# Reading an antibody interface with an ATP-cone protein

Our target is an ATP-cone domain-containing protein from Candidatus Saccharibacteria, and the sequence we use may be just one domain of it. The site is mostly helical, with a few loop residues, and it offers a mix of hydrophobic, polar and charged side chains.

Here is the target: MRRVKRPKQIEFSEEQLREDLRREARVLNIHQGAADLIAGEVAIKLEKWLEDKPTITQSDLDRRIVMEVKKYNKDLAFILGERNKLI

And here is our starting binder, an antibody Fv: VH: EVQLLESGGGLVQPGGSLRLSCAASGFTFSSAEMSWVRQAPGKGLEWVSSISKSGSNTYYADSVKGRFTISRDNSKNTLYLQMNSLRAEDTAVYYCARLFDKDPRDYRQSLVWGQGTTVTVSS VL: QAVLTQPASLSASPGASASLTCTLRSGISVGDFVIYWYQQKPGSPPQYLLRYYSDSLKQQGSGVPSRFSGSKDASANAGILLISGLQSEDEADYYCMIEFDDGHVFGGGTKLTVL

Every structure and outcome we discuss is a model's prediction, and none comes from an experiment. Binder residues carry the label VH or VL, and unlabelled residues are the target's. Numbering runs sequentially along each chain, without an antibody scheme. Each candidate is built on the best design so far, which we call the reference, and its edits carry forward only if it ranks higher.

## The loops around Leu37 and His31

We begin with isoleucine in place of VH Asp101, in CDR-H3. The substitution is predicted to reduce affinity for the target. The aspartate only grazes Leu37, and a hydrophobic side chain might seem a better neighbour for a leucine. But the variant cannot be placed reliably on the target, so we have no contacts to explain the loss.

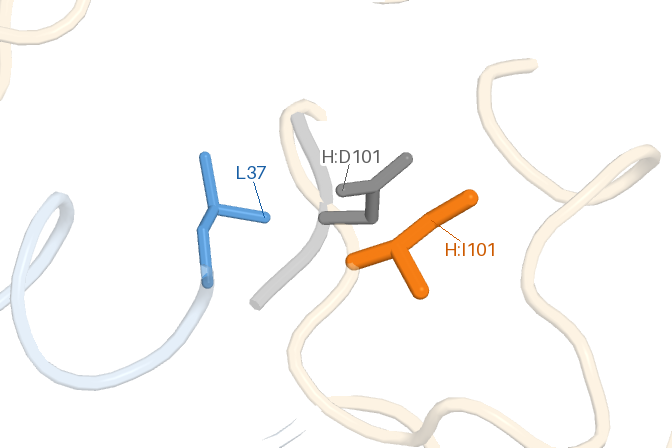
Isoleucine (orange) in place of VH Asp101 (gray), with the target's Leu37 in blue. These views use one predicted model apiece and draw its polar contacts as dashes; the text goes by what most predictions agree on, which may be fewer bonds.

Next comes asparagine in place of VL Asp32, in CDR-L1. This variant's affinity is estimated to be far higher than that of the reference. Both residues rest against Asn29 and Ile30 and make a backbone-to-backbone hydrogen bond with His31. Asparagine adds a hydrogen bond to the backbone of Asn29. Its amide can donate to a carbonyl, which a charged aspartate cannot, and that plausibly explains the gain. This candidate becomes the reference.

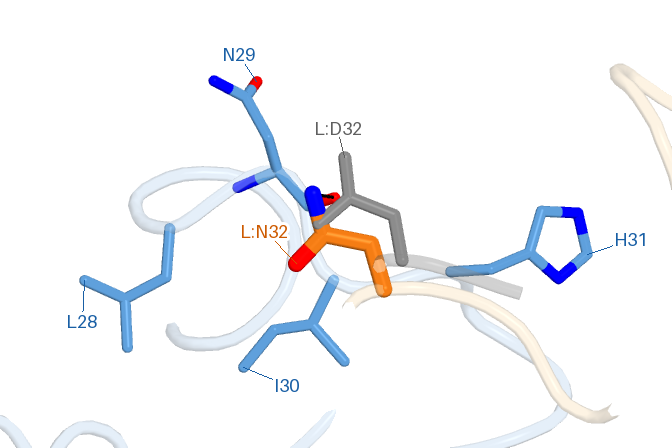
Asparagine in place of VL Asp32, beside the target's Leu28, Asn29, Ile30 and His31.

Now take two edits together: asparagine in place of VH Asp101, and alanine in place of VL Ser56, in CDR-L2. Against the reference, the pair likely wins on binding. VH Asn101 has no lasting contact with the target, where the aspartate brushed Leu37. The serine hydrogen-bonds to the backbone of Lys71 and leans on Tyr72, while alanine only skims them. Meanwhile, VH Lys102 gains contact with Leu37. That packing may help, but we cannot credit either edit alone. Both go into the reference.

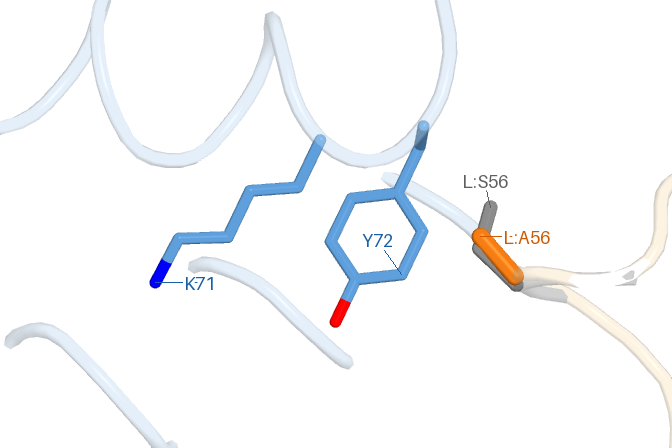
Alanine in place of VL Ser56, with the target's Lys71 and Tyr72.

## The helix at Asp36 and its neighbouring loop

For glycine in place of VH Lys102, in CDR-H3, the model expects binding to fall. Lysine does two jobs here: it lies against Asp36 and Leu37, and its positive tip forms a salt bridge with Asp36. Glycine makes only glancing contact with Leu37 and Gly40. VH Phe100 picks up contact with Leu37, but that apparently cannot make up for the missing side chain.

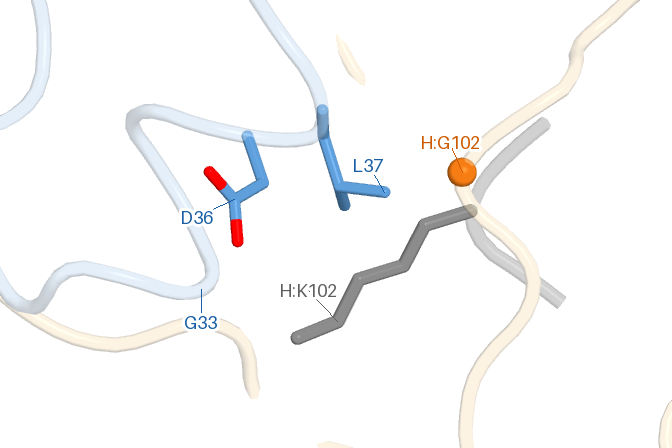
Glycine in place of VH Lys102, near the target's Gly33, Asp36 and Leu37.

Over in CDR-L2, we have tryptophan in place of VL Leu57. This substitution sharply reduces predicted affinity. The leucine nestles among Leu37, Ile38 and Tyr72, a hydrophobic patch that suits it well. With tryptophan, the model finds no dependable binding arrangement. The double ring may be too large for the space, though we can only infer that from how leucine sits.

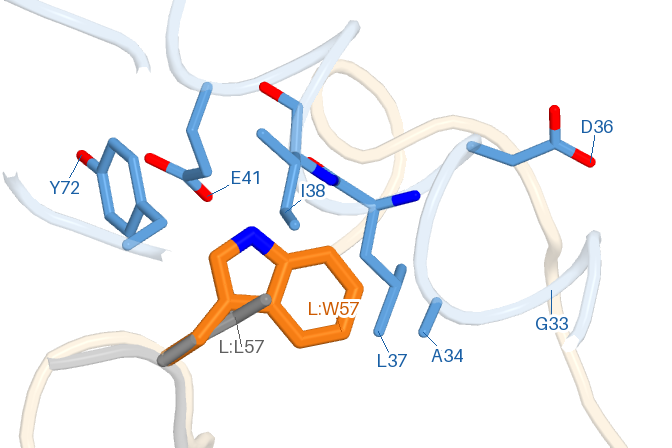
Tryptophan in place of VL Leu57, overlaid on the reference's pose, with target residues including Leu37, Ile38, Glu41 and Tyr72.

What about tyrosine in place of VH Lys102? Its affinity is estimated to be lower than the reference's. The ring keeps contact with Asp36 and Leu37 and also reaches Gly33, but it cannot form the salt bridge. A hydrogen bond from the backbone of VL Asp101 to His31 disappears as well. Taken with glycine, this suggests that packing alone does not replace the positive charge.

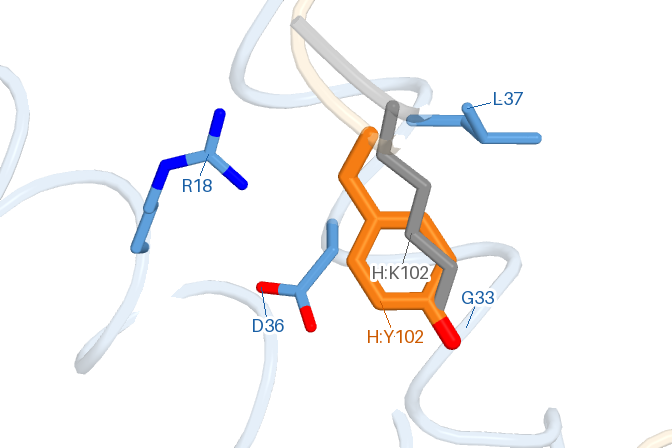
Tyrosine in place of VH Lys102, with the target's Arg18, Gly33, Asp36 and Leu37.

In CDR-L3, the next candidate has glutamine in place of VL Phe100. Against the reference, it likely ties on binding. Aromatic ring and polar amide alike make only faint contact with His31, so the target seems to ask little of this side chain. The reference keeps its phenylalanine.

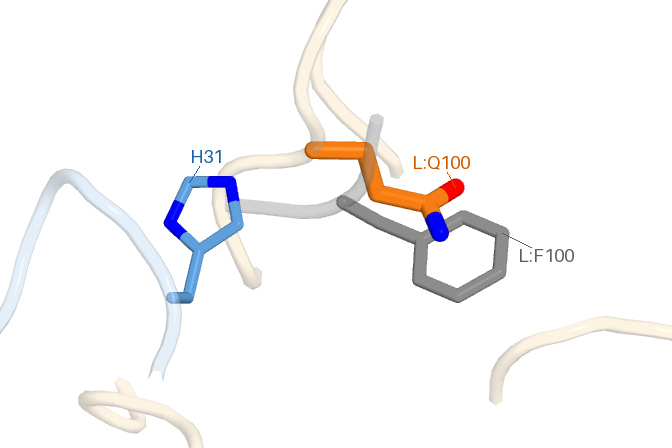
Glutamine in place of VL Phe100, near the target's His31.

## CDR-H3 along the helix

For methionine in place of VH Pro104, the model expects binding to hold. Proline sits against Gly40, Glu41 and Ile44, whereas methionine goes to Leu37, and the contacts around it reshuffle. VH Lys102 loses its bridge to Asp36 and its contact with Leu37, and VH Arg105 loses a bridge to Glu47 and comes near the like-charged Arg18. In return, Arg18 gains a salt bridge with VH Asp103 and a hydrogen bond with the backbone of VH Lys102. Gains and losses appear to cancel, and proline stays.

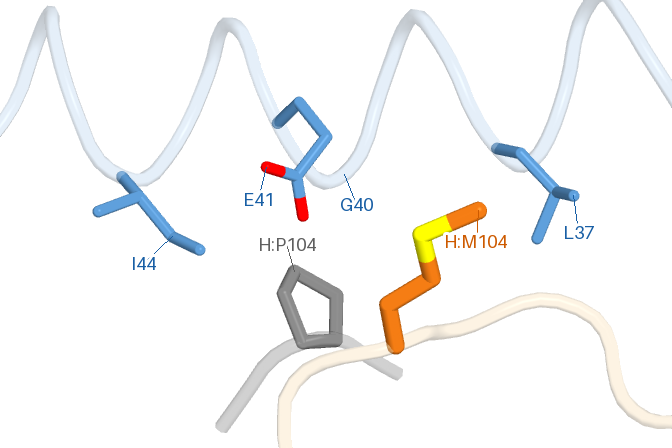
Methionine in place of VH Pro104, with the target's Leu37, Gly40, Glu41 and Ile44.

Now consider glutamate in place of VH Lys102. The substitution is predicted to reduce affinity greatly. Glutamate still touches Asp36, but two negative charges now meet where there was a salt bridge. The contact with Leu37 goes, as does the backbone hydrogen bond from VL Asp101 to His31. Repulsion would explain why reversing the charge costs more than removing it with glycine or tyrosine.

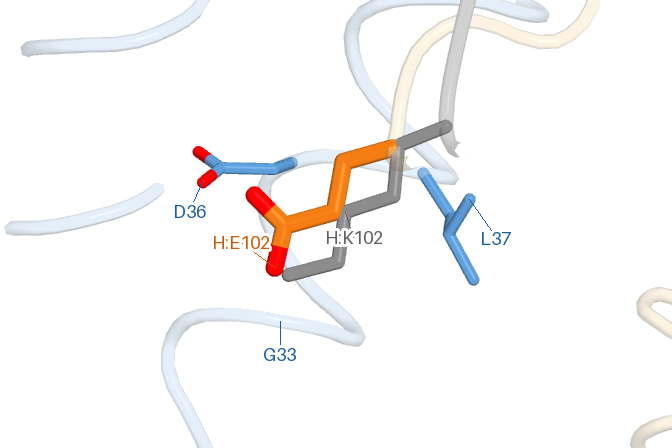
Glutamate in place of VH Lys102, beside the target's Gly33, Asp36 and Leu37.

With serine in place of VH Pro104, estimated affinity is lower than that of the reference. Serine makes a hydrogen bond to Glu41 but gives up proline's packing along Gly40, Glu41 and Ile44. Since methionine is tolerated, nonpolar contact may matter more here than proline's rigid ring. Notice that a new hydrogen bond need not improve a design.

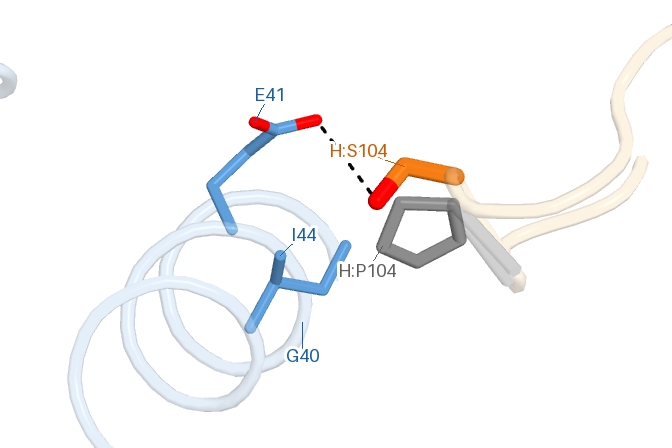
Serine in place of VH Pro104, with the target's Gly40, Glu41 and Ile44.

## The VL surface facing His31 and Leu37

Back in CDR-L3, take serine in place of VL Glu99. Against the reference, it likely loses on binding. Glutamate lies against His31, and serine trades that packing for a hydrogen bond from its own backbone. Elsewhere, VL Asp101 loses its bond to His31, while VH Lys102 leaves Leu37 and sits near the positively charged Arg22. The cost may therefore be spread over both chains.

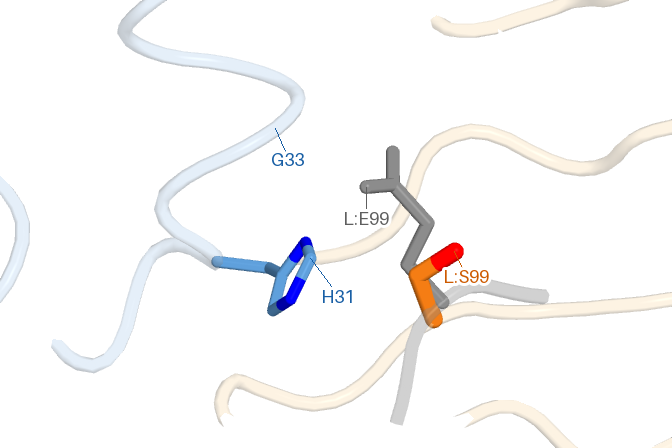
Serine in place of VL Glu99, near the target's His31 and Gly33.

For lysine in place of VL Glu99, the model expects binding to fall steeply. Locally things look fine, since lysine keeps the packing with His31 and adds a backbone hydrogen bond to it. But VH Lys102 comes off Leu37 and approaches Arg18 and Arg22, and VH Arg105 loses its salt bridge to Glu14. Both replacements disturb CDR-H3 contacts, so perhaps the glutamate helps position that loop, and a positive charge unsettles it more than a neutral residue does.

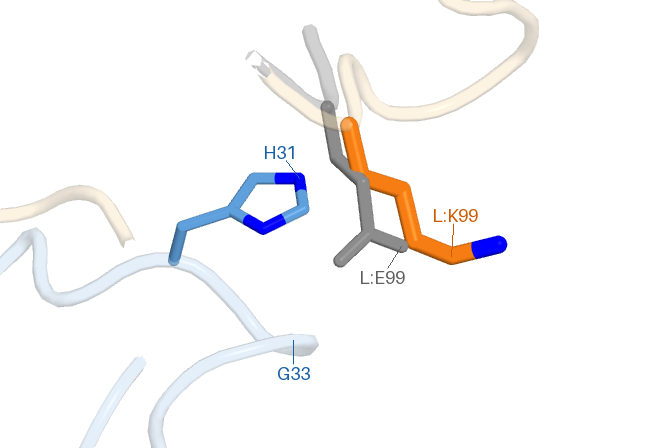
Lysine in place of VL Glu99, near the target's His31 and Gly33.

In CDR-L1, we come to leucine in place of VL Val34. This substitution strongly reduces computed affinity. Valine touches both Ala34 and Leu37 of the target, while leucine keeps only Leu37. VH Pro104 takes over from VH Lys102 in contacting Leu37, and VL Asp101 loses its bond to His31. The fit is probably tight enough that one extra carbon and a different branch point disturb the neighbours.

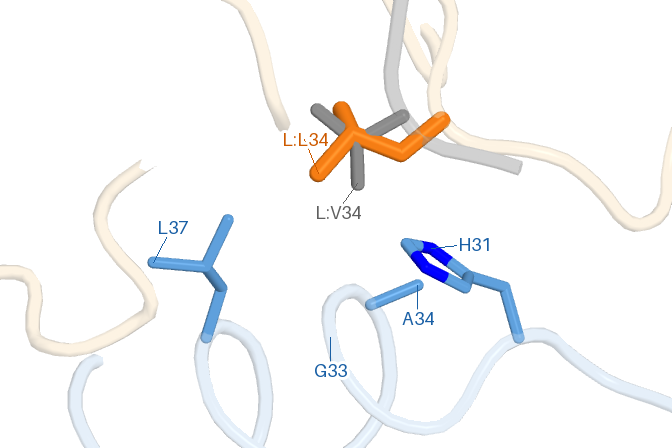
Leucine in place of VL Val34, with the target's His31, Gly33, Ala34 and Leu37.

Next is a framework edit, leucine in place of VL Arg51. The variant's affinity is estimated to be below the reference's. Both side chains rest on Leu37, so the contacts do not explain the difference. Even beside a target leucine, a more hydrophobic residue is no guarantee of a gain.

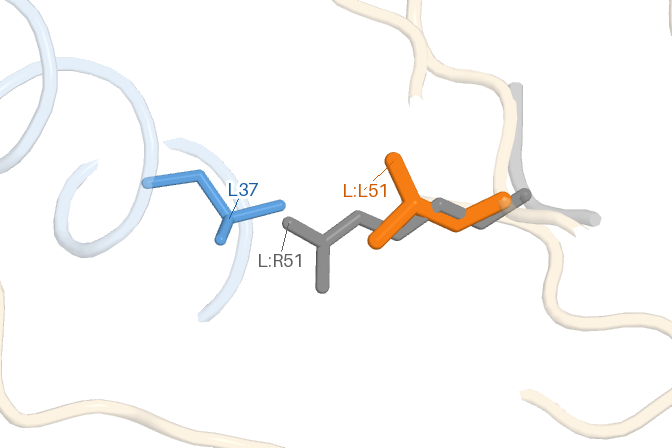
Leucine in place of VL Arg51, beside the target's Leu37.

## CDR-H3 and CDR-L2

In CDR-H3, consider valine in place of VH Phe100. Against the reference, it likely wins on binding. Neither residue stays in contact with the target, so we have no direct explanation. A smaller, beta-branched side chain might help the loop settle into its bound shape, but that is conjecture. Valine joins the reference.

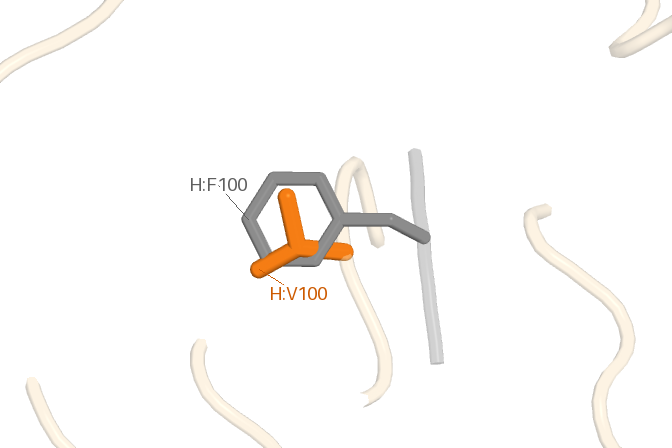
Valine in place of VH Phe100, with no target residue near enough to show.

For tryptophan in place of VH Arg105, the model expects a large fall in binding. Arginine forms salt bridges with Glu14 and Glu47 while lying against Ile44. Tryptophan contacts Ile44 and Glu47 but has no charge to offer either glutamate. As at VH Lys102, an aromatic ring seems a poor exchange for complementary charge.

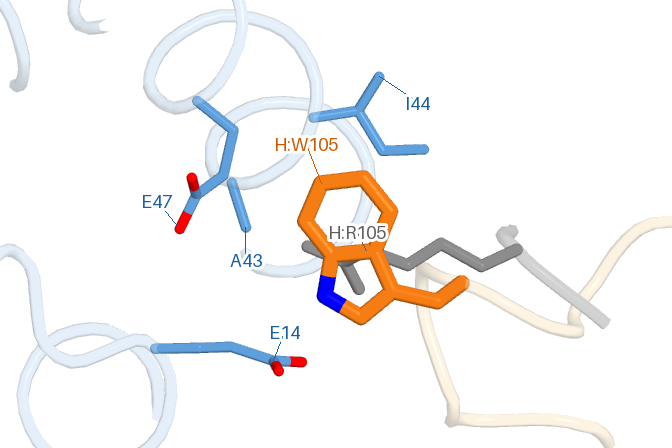
Tryptophan in place of VH Arg105, with the target's Glu14, Ala43, Ile44 and Glu47.

Turn to CDR-L2, and aspartate in place of VL Leu57. The substitution is predicted to reduce affinity severely. In this reference, leucine touches Leu37, Ile38, Glu41 and Tyr72, while the aspartate variant yields no trustworthy placement. Presumably a carboxylate is costly to bury among hydrophobic groups and beside a glutamate. Together with tryptophan, this suggests that the patch selects for both size and nonpolar character.

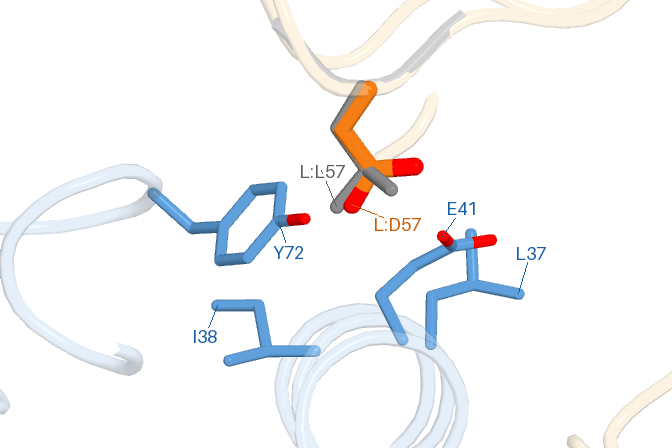
Aspartate in place of VL Leu57, overlaid on the reference's pose, with the target's Leu37, Ile38, Glu41 and Tyr72.

## The whole interface

The best design overall has asparagine in place of VL Asp32, alanine in place of VL Ser56, valine in place of VH Phe100 and asparagine in place of VH Asp101. It is predicted to bind far better than the start, and its interface is modelled with confidence.

Here is its sequence: VH: EVQLLESGGGLVQPGGSLRLSCAASGFTFSSAEMSWVRQAPGKGLEWVSSISKSGSNTYYADSVKGRFTISRDNSKNTLYLQMNSLRAEDTAVYYCARLVNKDPRDYRQSLVWGQGTTVTVSS VL: QAVLTQPASLSASPGASASLTCTLRSGISVGNFVIYWYQQKPGSPPQYLLRYYSDALKQQGSGVPSRFSGSKDASANAGILLISGLQSEDEADYYCMIEFDDGHVFGGGTKLTVL

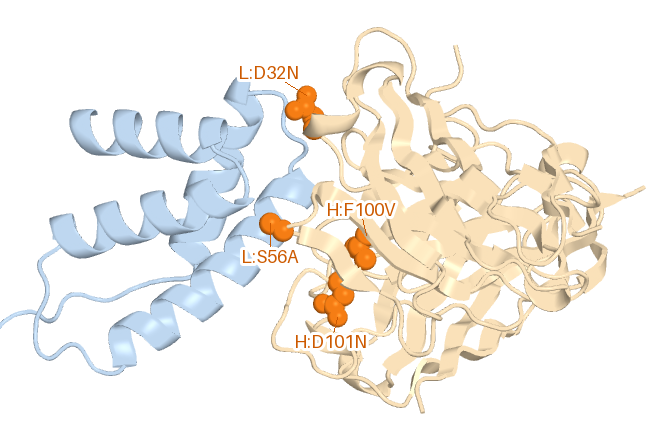
The final complex, with the target in pale blue, the binder in pale orange and the side chains that differ from the start as orange spheres.

So what does this target want? At its acidic residues, the predictions favor long, positive side chains: VH Lys102 for Asp36, and VH Arg105 for Glu14 and Glu47. Around Ala34, Leu37, Ile38 and Tyr72, they favor closely fitted aliphatic ones, VL Val34 and VL Leu57. VL Arg51 also rests on Leu37, VL Ala56 meets Tyr72, and VL Tyr53, which no candidate varies, touches Ala34 and hydrogen-bonds to Asn73. At VH position 104, proline or methionine serves better than serine.

Along the loop from Asn29 to His31, the predictions favor hydrogen bonding, especially an amide at VL position 32 that can reach the target's backbone, with glutamate retained at VL position 99. Just off the interface, they favor VH Val100, and they accept VH Asn101, seen only together with VL Ala56, where isoleucine fares poorly.

By the same predictions, we should avoid removing the positive charges at VH positions 102 and 105, setting an acid against Asp36, putting lysine at VL position 99, or bringing extra bulk or a carboxylate into the snug hydrophobic positions.